The surface that our binder covered was a patch of helices and loops, with leucines, isoleucines and phenylalanines lying among small polar residues and a few charges. It belongs to an anti-sigma factor antagonist from Rhodobacterales, possibly to just one domain of that protein.

The target sequence: MNIKVTDDGSVALVRPEGKLDSSNAPEFEAAIVQVIDGKMTSLIIDLSKVTFMASAGLRVLLGTAKSLSRDDRALRVFGLNSLVRETFEISGFISIIDVRDSEAEARDGLD

The starting design, a helical minibinder of 74 residues: NFAEIRFRRFVAFLLRLRERFLALKEEGEEEEEDEEAEVLASMTEEEFDRYARGNINFYRETMMDYFEEQERSQ

Structure prediction before any mutation:
Amino acid sequence: MNIKVTDDGSVALVRPEGKLDSSNAPEFEAAIVQVIDGKMTSLIIDLSKVTFMASAGLRVLLGTAKSLSRDDRALRVFGLNSLVRETFEISGFISIIDVRDSEAEARDGLD
Amino acid sequence: NFAEIRFRRFVAFLLRLRERFLALKEEGEEEEEDEEAEVLASMTEEEFDRYARGNINFYRETMMDYFEEQERSQ
């Protein structure tokens, strides 16, 4: 699974690509932990190249949201396609995650 | 049963999306904006069932507990 990471010192950005399921959720989680561990920066996740997300991916995002909330760090996401958005809605995850319409909107107020 | 209603709604959504892609494929027309439907069309029936049930089980077993925990901390 291709995951691009950038960190400009004020916010970290993680860009996974493809199908996110149980086969690669540990890899996705490891990339997130590596970019947030020992830091205080907020996190943005670009889902625009994610075509599919199974519950294993939602578990990673929930754990991430709980970890960042403990430190008053934001977690924002953008780029959801209709399948991923419906997955967020049906699981109830949409009510606890900050979904933005673009990278610029996701960065607003964080940098 | 609220969880059952969510499950049926989700399955109906998934089936409509998959059927749309299959119809376009039969006509020899594929659009890049249907990438999510292509994922669903490539699934076996077992994979489809596991995906749909996994998402509802995540709601039932994980998100409901999370919401209850948040209410108690208030």

Every structure and binding outcome here was predicted by a computer model, and none was measured. Each design was built on the best one so far, which I'll call the reference, and compared with it. Substitutions were always in the binder, and were kept only when a design became the new reference.

## Design 1

We began with E36->Q/T62->E/M63->L. The binder's E36 lay against target N81 and L83 and hydrogen-bonded to S82. Its T62 hydrogen-bonded to target R59, and its M63 touched target L62, F93 and I96.

Together, the substitutions were predicted to be harmful. The model could not place this binder reliably, so there were no new contacts to interpret and no way to single out a cause.

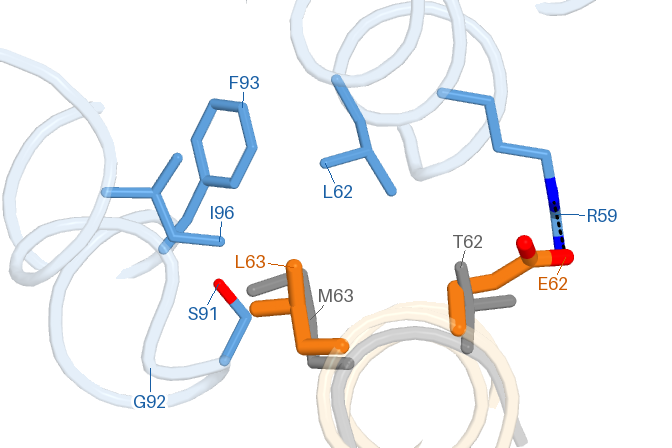
M63->L and T62->E near target R59, L62, F93 and I96, with old side chains in gray, new ones in orange and target residues in blue. Dashes in these pictures mark polar contacts in a single prediction; some don't hold up in repeat predictions, and the text doesn't count them.

## Design 2

In E31->A/Y59->G, the glutamate sat in a loop without a stable target contact, while the tyrosine rested on target S91.

This design was less likely to bind, by the model, and its position was uncertain. Glycine may have cost both the ring's packing and some stability in the third helix.

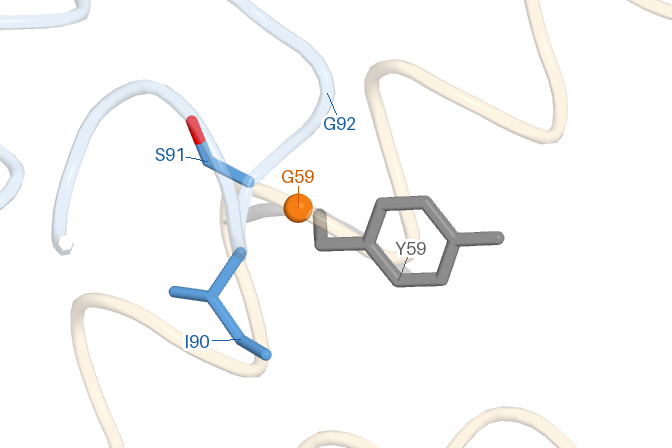
Y59->G beside target I90, S91 and G92.

## Design 3

N55->Q lengthened a side chain in the third helix. The asparagine only grazed target M53, A54, S55, L58, T87 and S91.

The change was predicted to be very helpful, and this design became the reference. Glutamine settled against target A54 and S55 and hydrogen-bonded to the backbone of S55. The extra methylene probably let the same amide group reach a better position. In the first helix, the binder's R6 lost its hold around target I90, while its F10 and F13 gained packing.

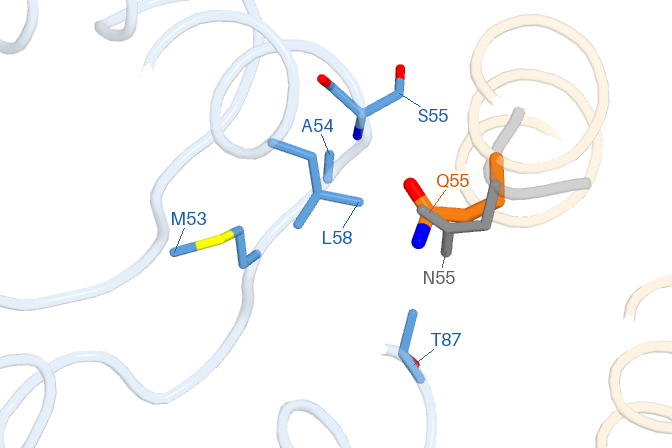
N55->Q among target M53, A54, S55, L58 and T87.

## Design 4

E36->G removed a second-helix glutamate that leaned on target L83 but also sat near the like charge of target E86.

By the model, binding became less likely. Glycine hardly reached L83, and the binder's V39 lost contact with it too. Any relief from repulsion was perhaps outweighed by a more flexible helix.

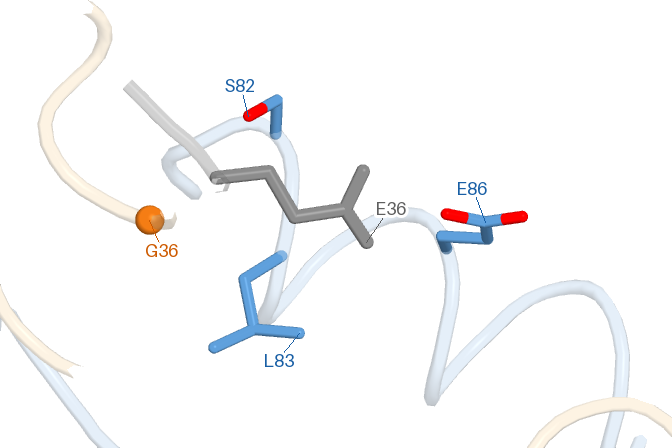
E36->G near target S82, L83 and E86.

## Design 5

E36->D/F67->Y shortened that same glutamate beside target L83 and E86, and added a hydroxyl to a ring resting on target G92.

The pair was predicted to be harmful. Yet aspartate hydrogen-bonded to target S82 and the L83 backbone, and tyrosine to the target S91 backbone. Burying polar groups has a cost, which these bonds may not have repaid, and the repulsion from E86 remained.

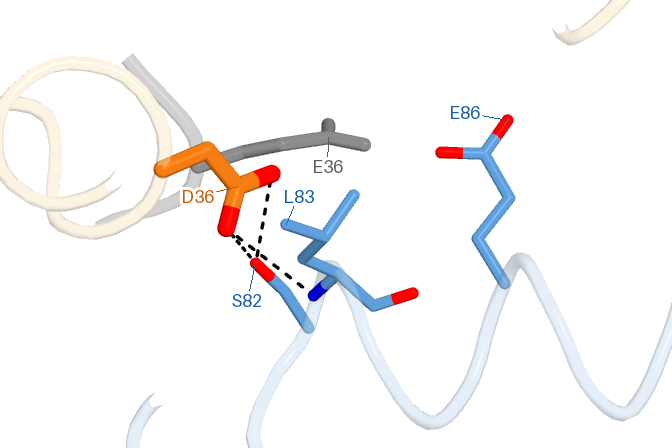
E36->D near target S82, L83 and E86.

## Design 6

F10->T/Y51->N/F67->A replaced three aromatics. F10 covered target T87, I90 and S91; Y51 lay on target F52 and A54 and hydrogen-bonded to T87; and F67 touched target G92.

The result was less likely to bind, by the model. Threonine only brushed the target, asparagine kept just F52, and alanine made no lasting contact. The binder's Q55 also lost its hydrogen bond. Smaller side chains presumably left too much surface uncovered.

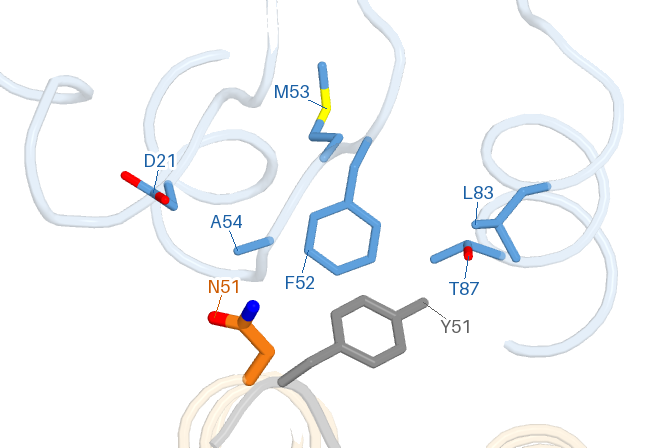
Y51->N near target F52, A54 and T87.

## Design 7

Next came E47->L/F58->Y/Y66->F. E47 was just within reach of target K19, F58 nestled against target S55, L58 and R59, and Y66 touched target I96.

The model predicted this to be very harmful, although each new residue kept the same neighbours. An awkwardly buried hydroxyl at position 58 was one possibility, but the contacts did not explain the loss.

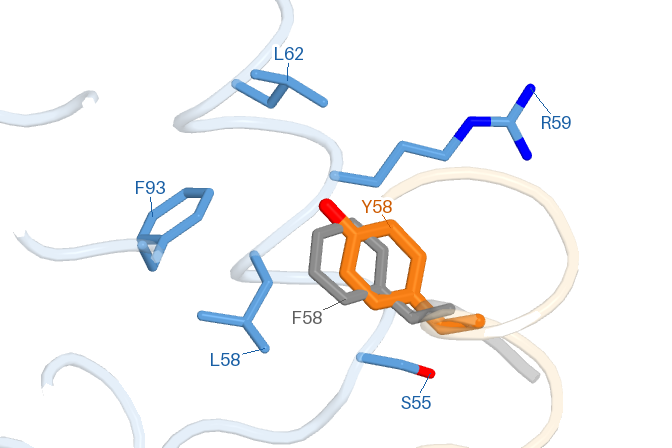
F58->Y among target S55, L58, R59, L62 and F93.

## Design 8

L14->I altered a first-helix residue that had no consistent contact with the target.

It was predicted to be harmless, with no clear gain, so the reference stayed. Isoleucine also stood apart from the target, which probably explained why the exchange mattered so little.

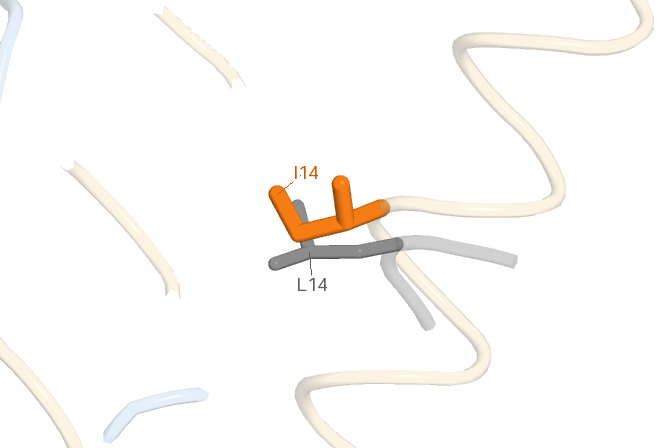
L14->I, with no target residue close enough to draw.

## Design 9

Y51->I/F58->G changed two rings in the third helix. Y51 contacted target F52, A54 and T87, and F58 met target S55, L58 and R59.

Binding was far less likely, by the model, which found no dependable placement. Removing both rings probably hollowed out the middle of the interface, though their shares could not be separated.

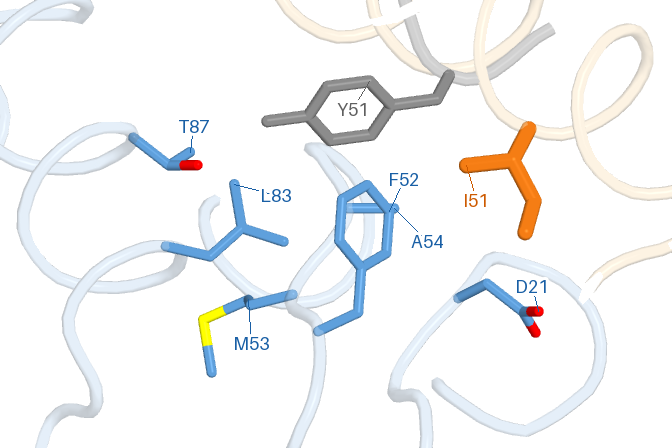
Y51->I near target F52, A54 and T87.

## Design 10

R6->N shortened an arginine that only skimmed target I90, S91 and G92.

This was predicted to be harmful. Asparagine made no steady contact, and the binder's F10 came away from target T87. That also happened with L14->I at no predicted cost, so a better guess might be arginine's reach or its stronger preference for helices.

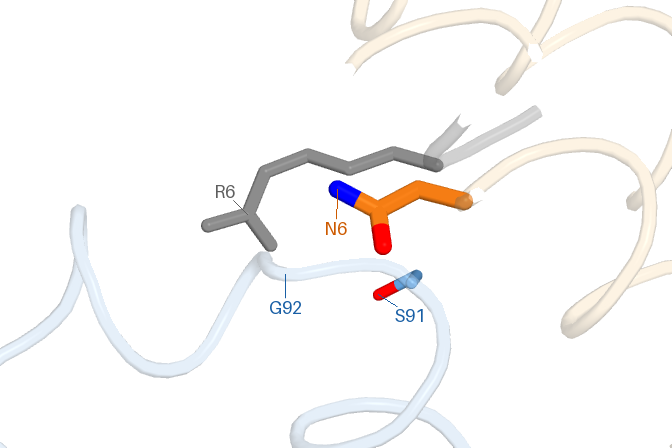
R6->N near target S91 and G92.

## Design 11

In N57->E/M63->L, the asparagine had no regular partner on the target, and the methionine lay against target F93 and I96.

This design was more likely to bind, by the model, and became the reference. Glutamate came to the edge of target R59, and leucine kept contact with F93. The binder's F58 now reached target L62, and its F67 reached target I96. Favorable charge and snugger packing were both plausible. M63->L had also been part of design 1, a reminder that a group's outcome is no verdict on each member.

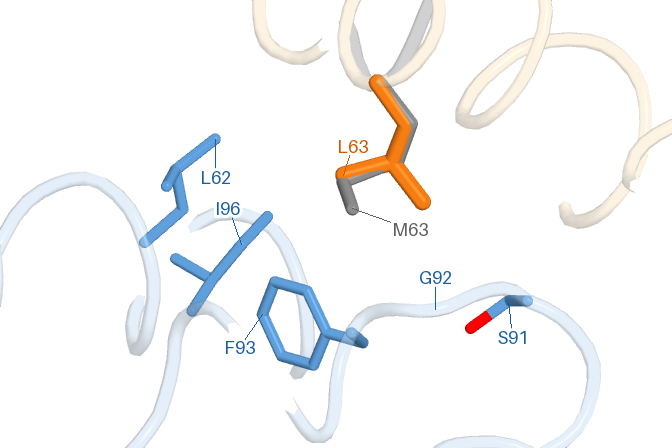
M63->L near target L62, F93 and I96.

## Design 12

G54->F/E57->K changed a glycine whose backbone hydrogen-bonded to target S55, along with the new glutamate near target R59.

The prediction was that this was harmful. Phenylalanine scarcely touched S55, the backbone bond disappeared, and lysine found no partner. The binder's E61 also lost its salt bridge to target R59. Bulk may have prevented a close approach, and a positive charge probably suited R59 poorly.

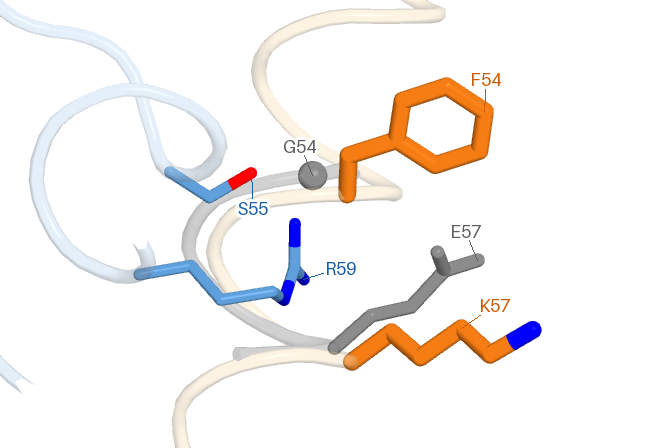
G54->F and E57->K beside target S55 and R59.

## Design 13

E35->T/Y66->G/F67->T involved a light contact between E35 and target N81, and two rings near the binder's end. Both touched target I96, and F67 also covered target G92.

The model judged binding much less likely and could not settle on a pose. Uncovering the hydrophobic I96 was a plausible cause, as was weakening the helix with glycine.

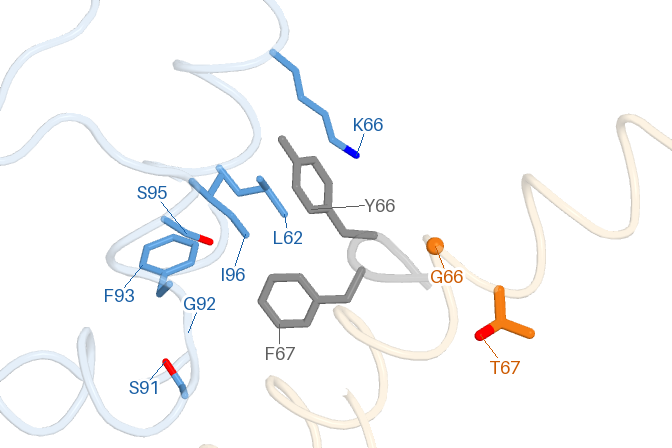
F67->T and Y66->G laid onto the reference's pose, near target G92, F93 and I96.

## Design 14

In E33->T/V39->I/T44->A, E33 and T44 were loop residues without stable target contacts. V39, in the second helix, rested on target T51 and F52.

The combination was predicted to be helpful, and all three substitutions entered the reference. Isoleucine kept valine's partners and extended to target L83, while the binder's E47 gained a salt bridge to target K19, despite the nearby negative charge of D21. Better hydrophobic filling was a reasonable inference, but the loop changes could also have contributed.

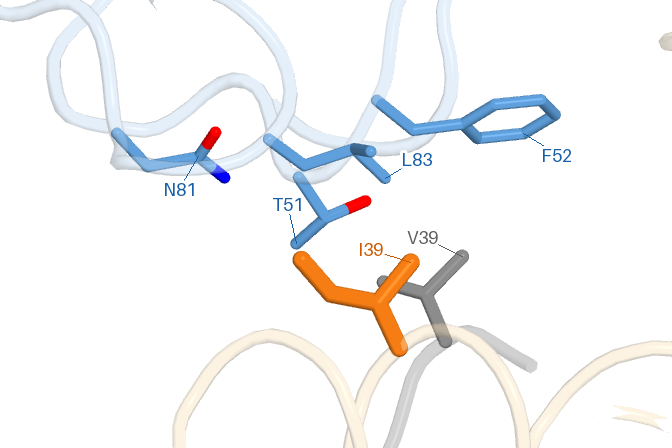
V39->I among target T51, F52, N81 and L83.

## Design 15

Q55->D/E61->D shortened two side chains. Q55 touched target A54 and bonded to the S55 backbone, and E61 formed a salt bridge with target R59.

The predicted effect was very harmful, and no reliable pose emerged. The aspartates may have been too short for these partners, and the one at 55 would have put a charge in a tight space.

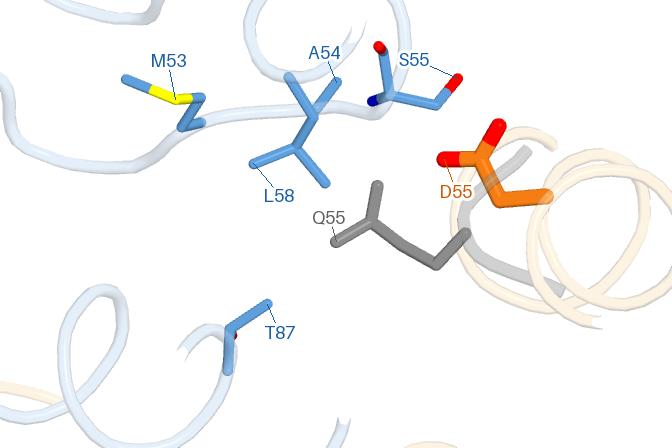
Q55->D laid onto the reference's pose, near target A54, S55, L58 and T87.

## Design 16

L17->F/M43->Q/Y51->Q altered three packing residues. L17 met target L83, M43 and Y51 both leaned on target F52, and Y51 also touched target A54.

By the model, this design was far less likely to bind. Its placement was uncertain, but polar glutamines probably made poor companions for the F52 ring, and phenylalanine might have crowded L83.

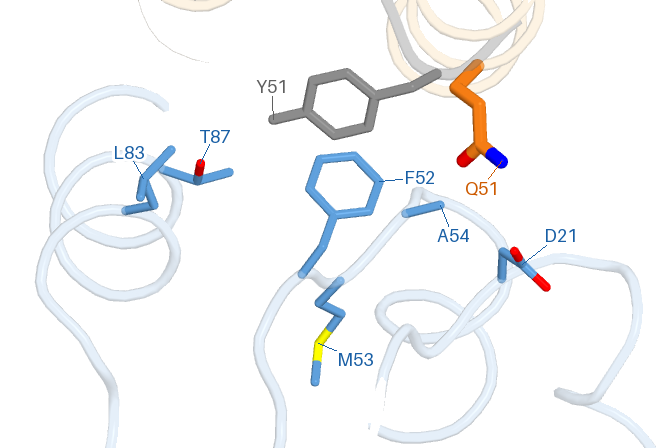
Y51->Q near target F52, A54 and L83.

## Design 17

Q55->N/F67->Q restored the original asparagine beside target A54 and S55, and replaced the ring covering target G92 and I96.

This was predicted to be very harmful. Asparagine kept the S55 backbone bond but lost the A54 packing. Glutamine touched I96 and bonded to the target backbone at S91 and G92, while the binder's E61 lost its salt bridge. Alongside design 3, this suggested that position 55 needed packing as well as a hydrogen bond.

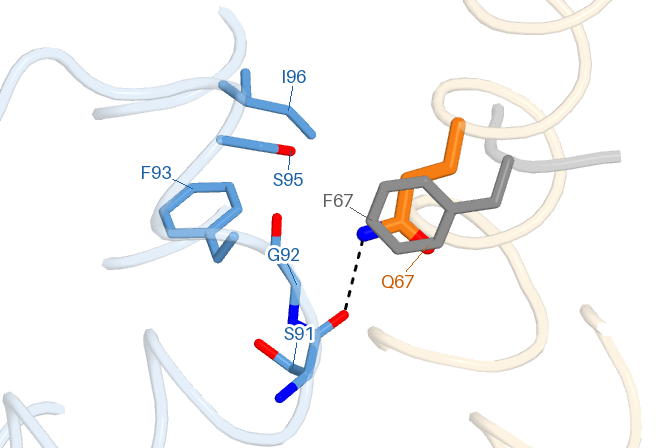
F67->Q near target S91, G92 and I96.

## Design 18

E36->W/G54->Q enlarged the glutamate near target E86 and the glycine whose backbone bonded to target S55.

Binding became much less likely, by the model. Tryptophan lay against target L83, but glutamine only grazed S55 and the backbone bond vanished, as it had with phenylalanine. The binder's E35 also lost its contacts with target N81 and S82. Either larger residue may have pushed the surfaces out of register.

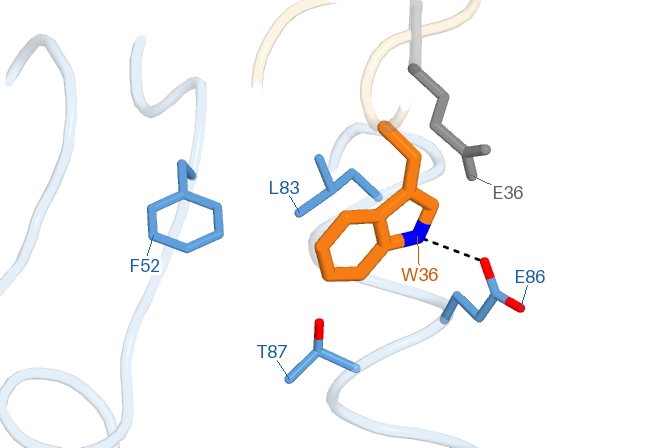
E36->W near target F52, L83, E86 and T87.

## What the predictions favored

The best overall was design 14, carrying E33->T/V39->I/T44->A/N55->Q/N57->E/M63->L. It had a confidently modelled interface and was predicted to be far more likely to bind than the start.

Its sequence: NFAEIRFRRFVAFLLRLRERFLALKEEGEEEETDEEAEILASMAEEEFDRYARGQIEFYRETLMDYFEEQERSQ

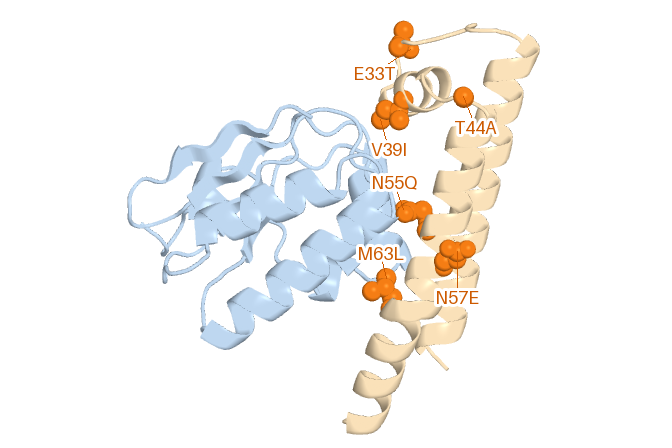
The final complex, with the target in pale blue, the binder in pale orange and side chains that differ from the start as orange spheres.

The predictions most clearly favored glutamine at binder position 55, long enough to pack on target A54 while bonding to the S55 backbone. Beside it they favored glycine at 54, where the backbone itself met the target.

Around that centre, they favored hydrophobic cover, though the evidence came from combined substitutions. The binder's I39, M43 and Y51 gathered around target F52, and its F10 and F13 covered target T87 and I90. Its F58, L63, Y66 and F67 spanned target L58, L62, F93 and I96. Complementary charges lined the rim, with binder E61 and E57 near target R59, binder E47 at target K19, and binder R16 at target E86. Keeping the binder's R6 and E36 was also favored, despite their unimpressive contacts.

What the predictions advised against was shrinking the interface rings, putting glycine in place of helical side chains, crowding position 54, shortening position 55, and trading hydrophobic packing for extra hydrogen bonds.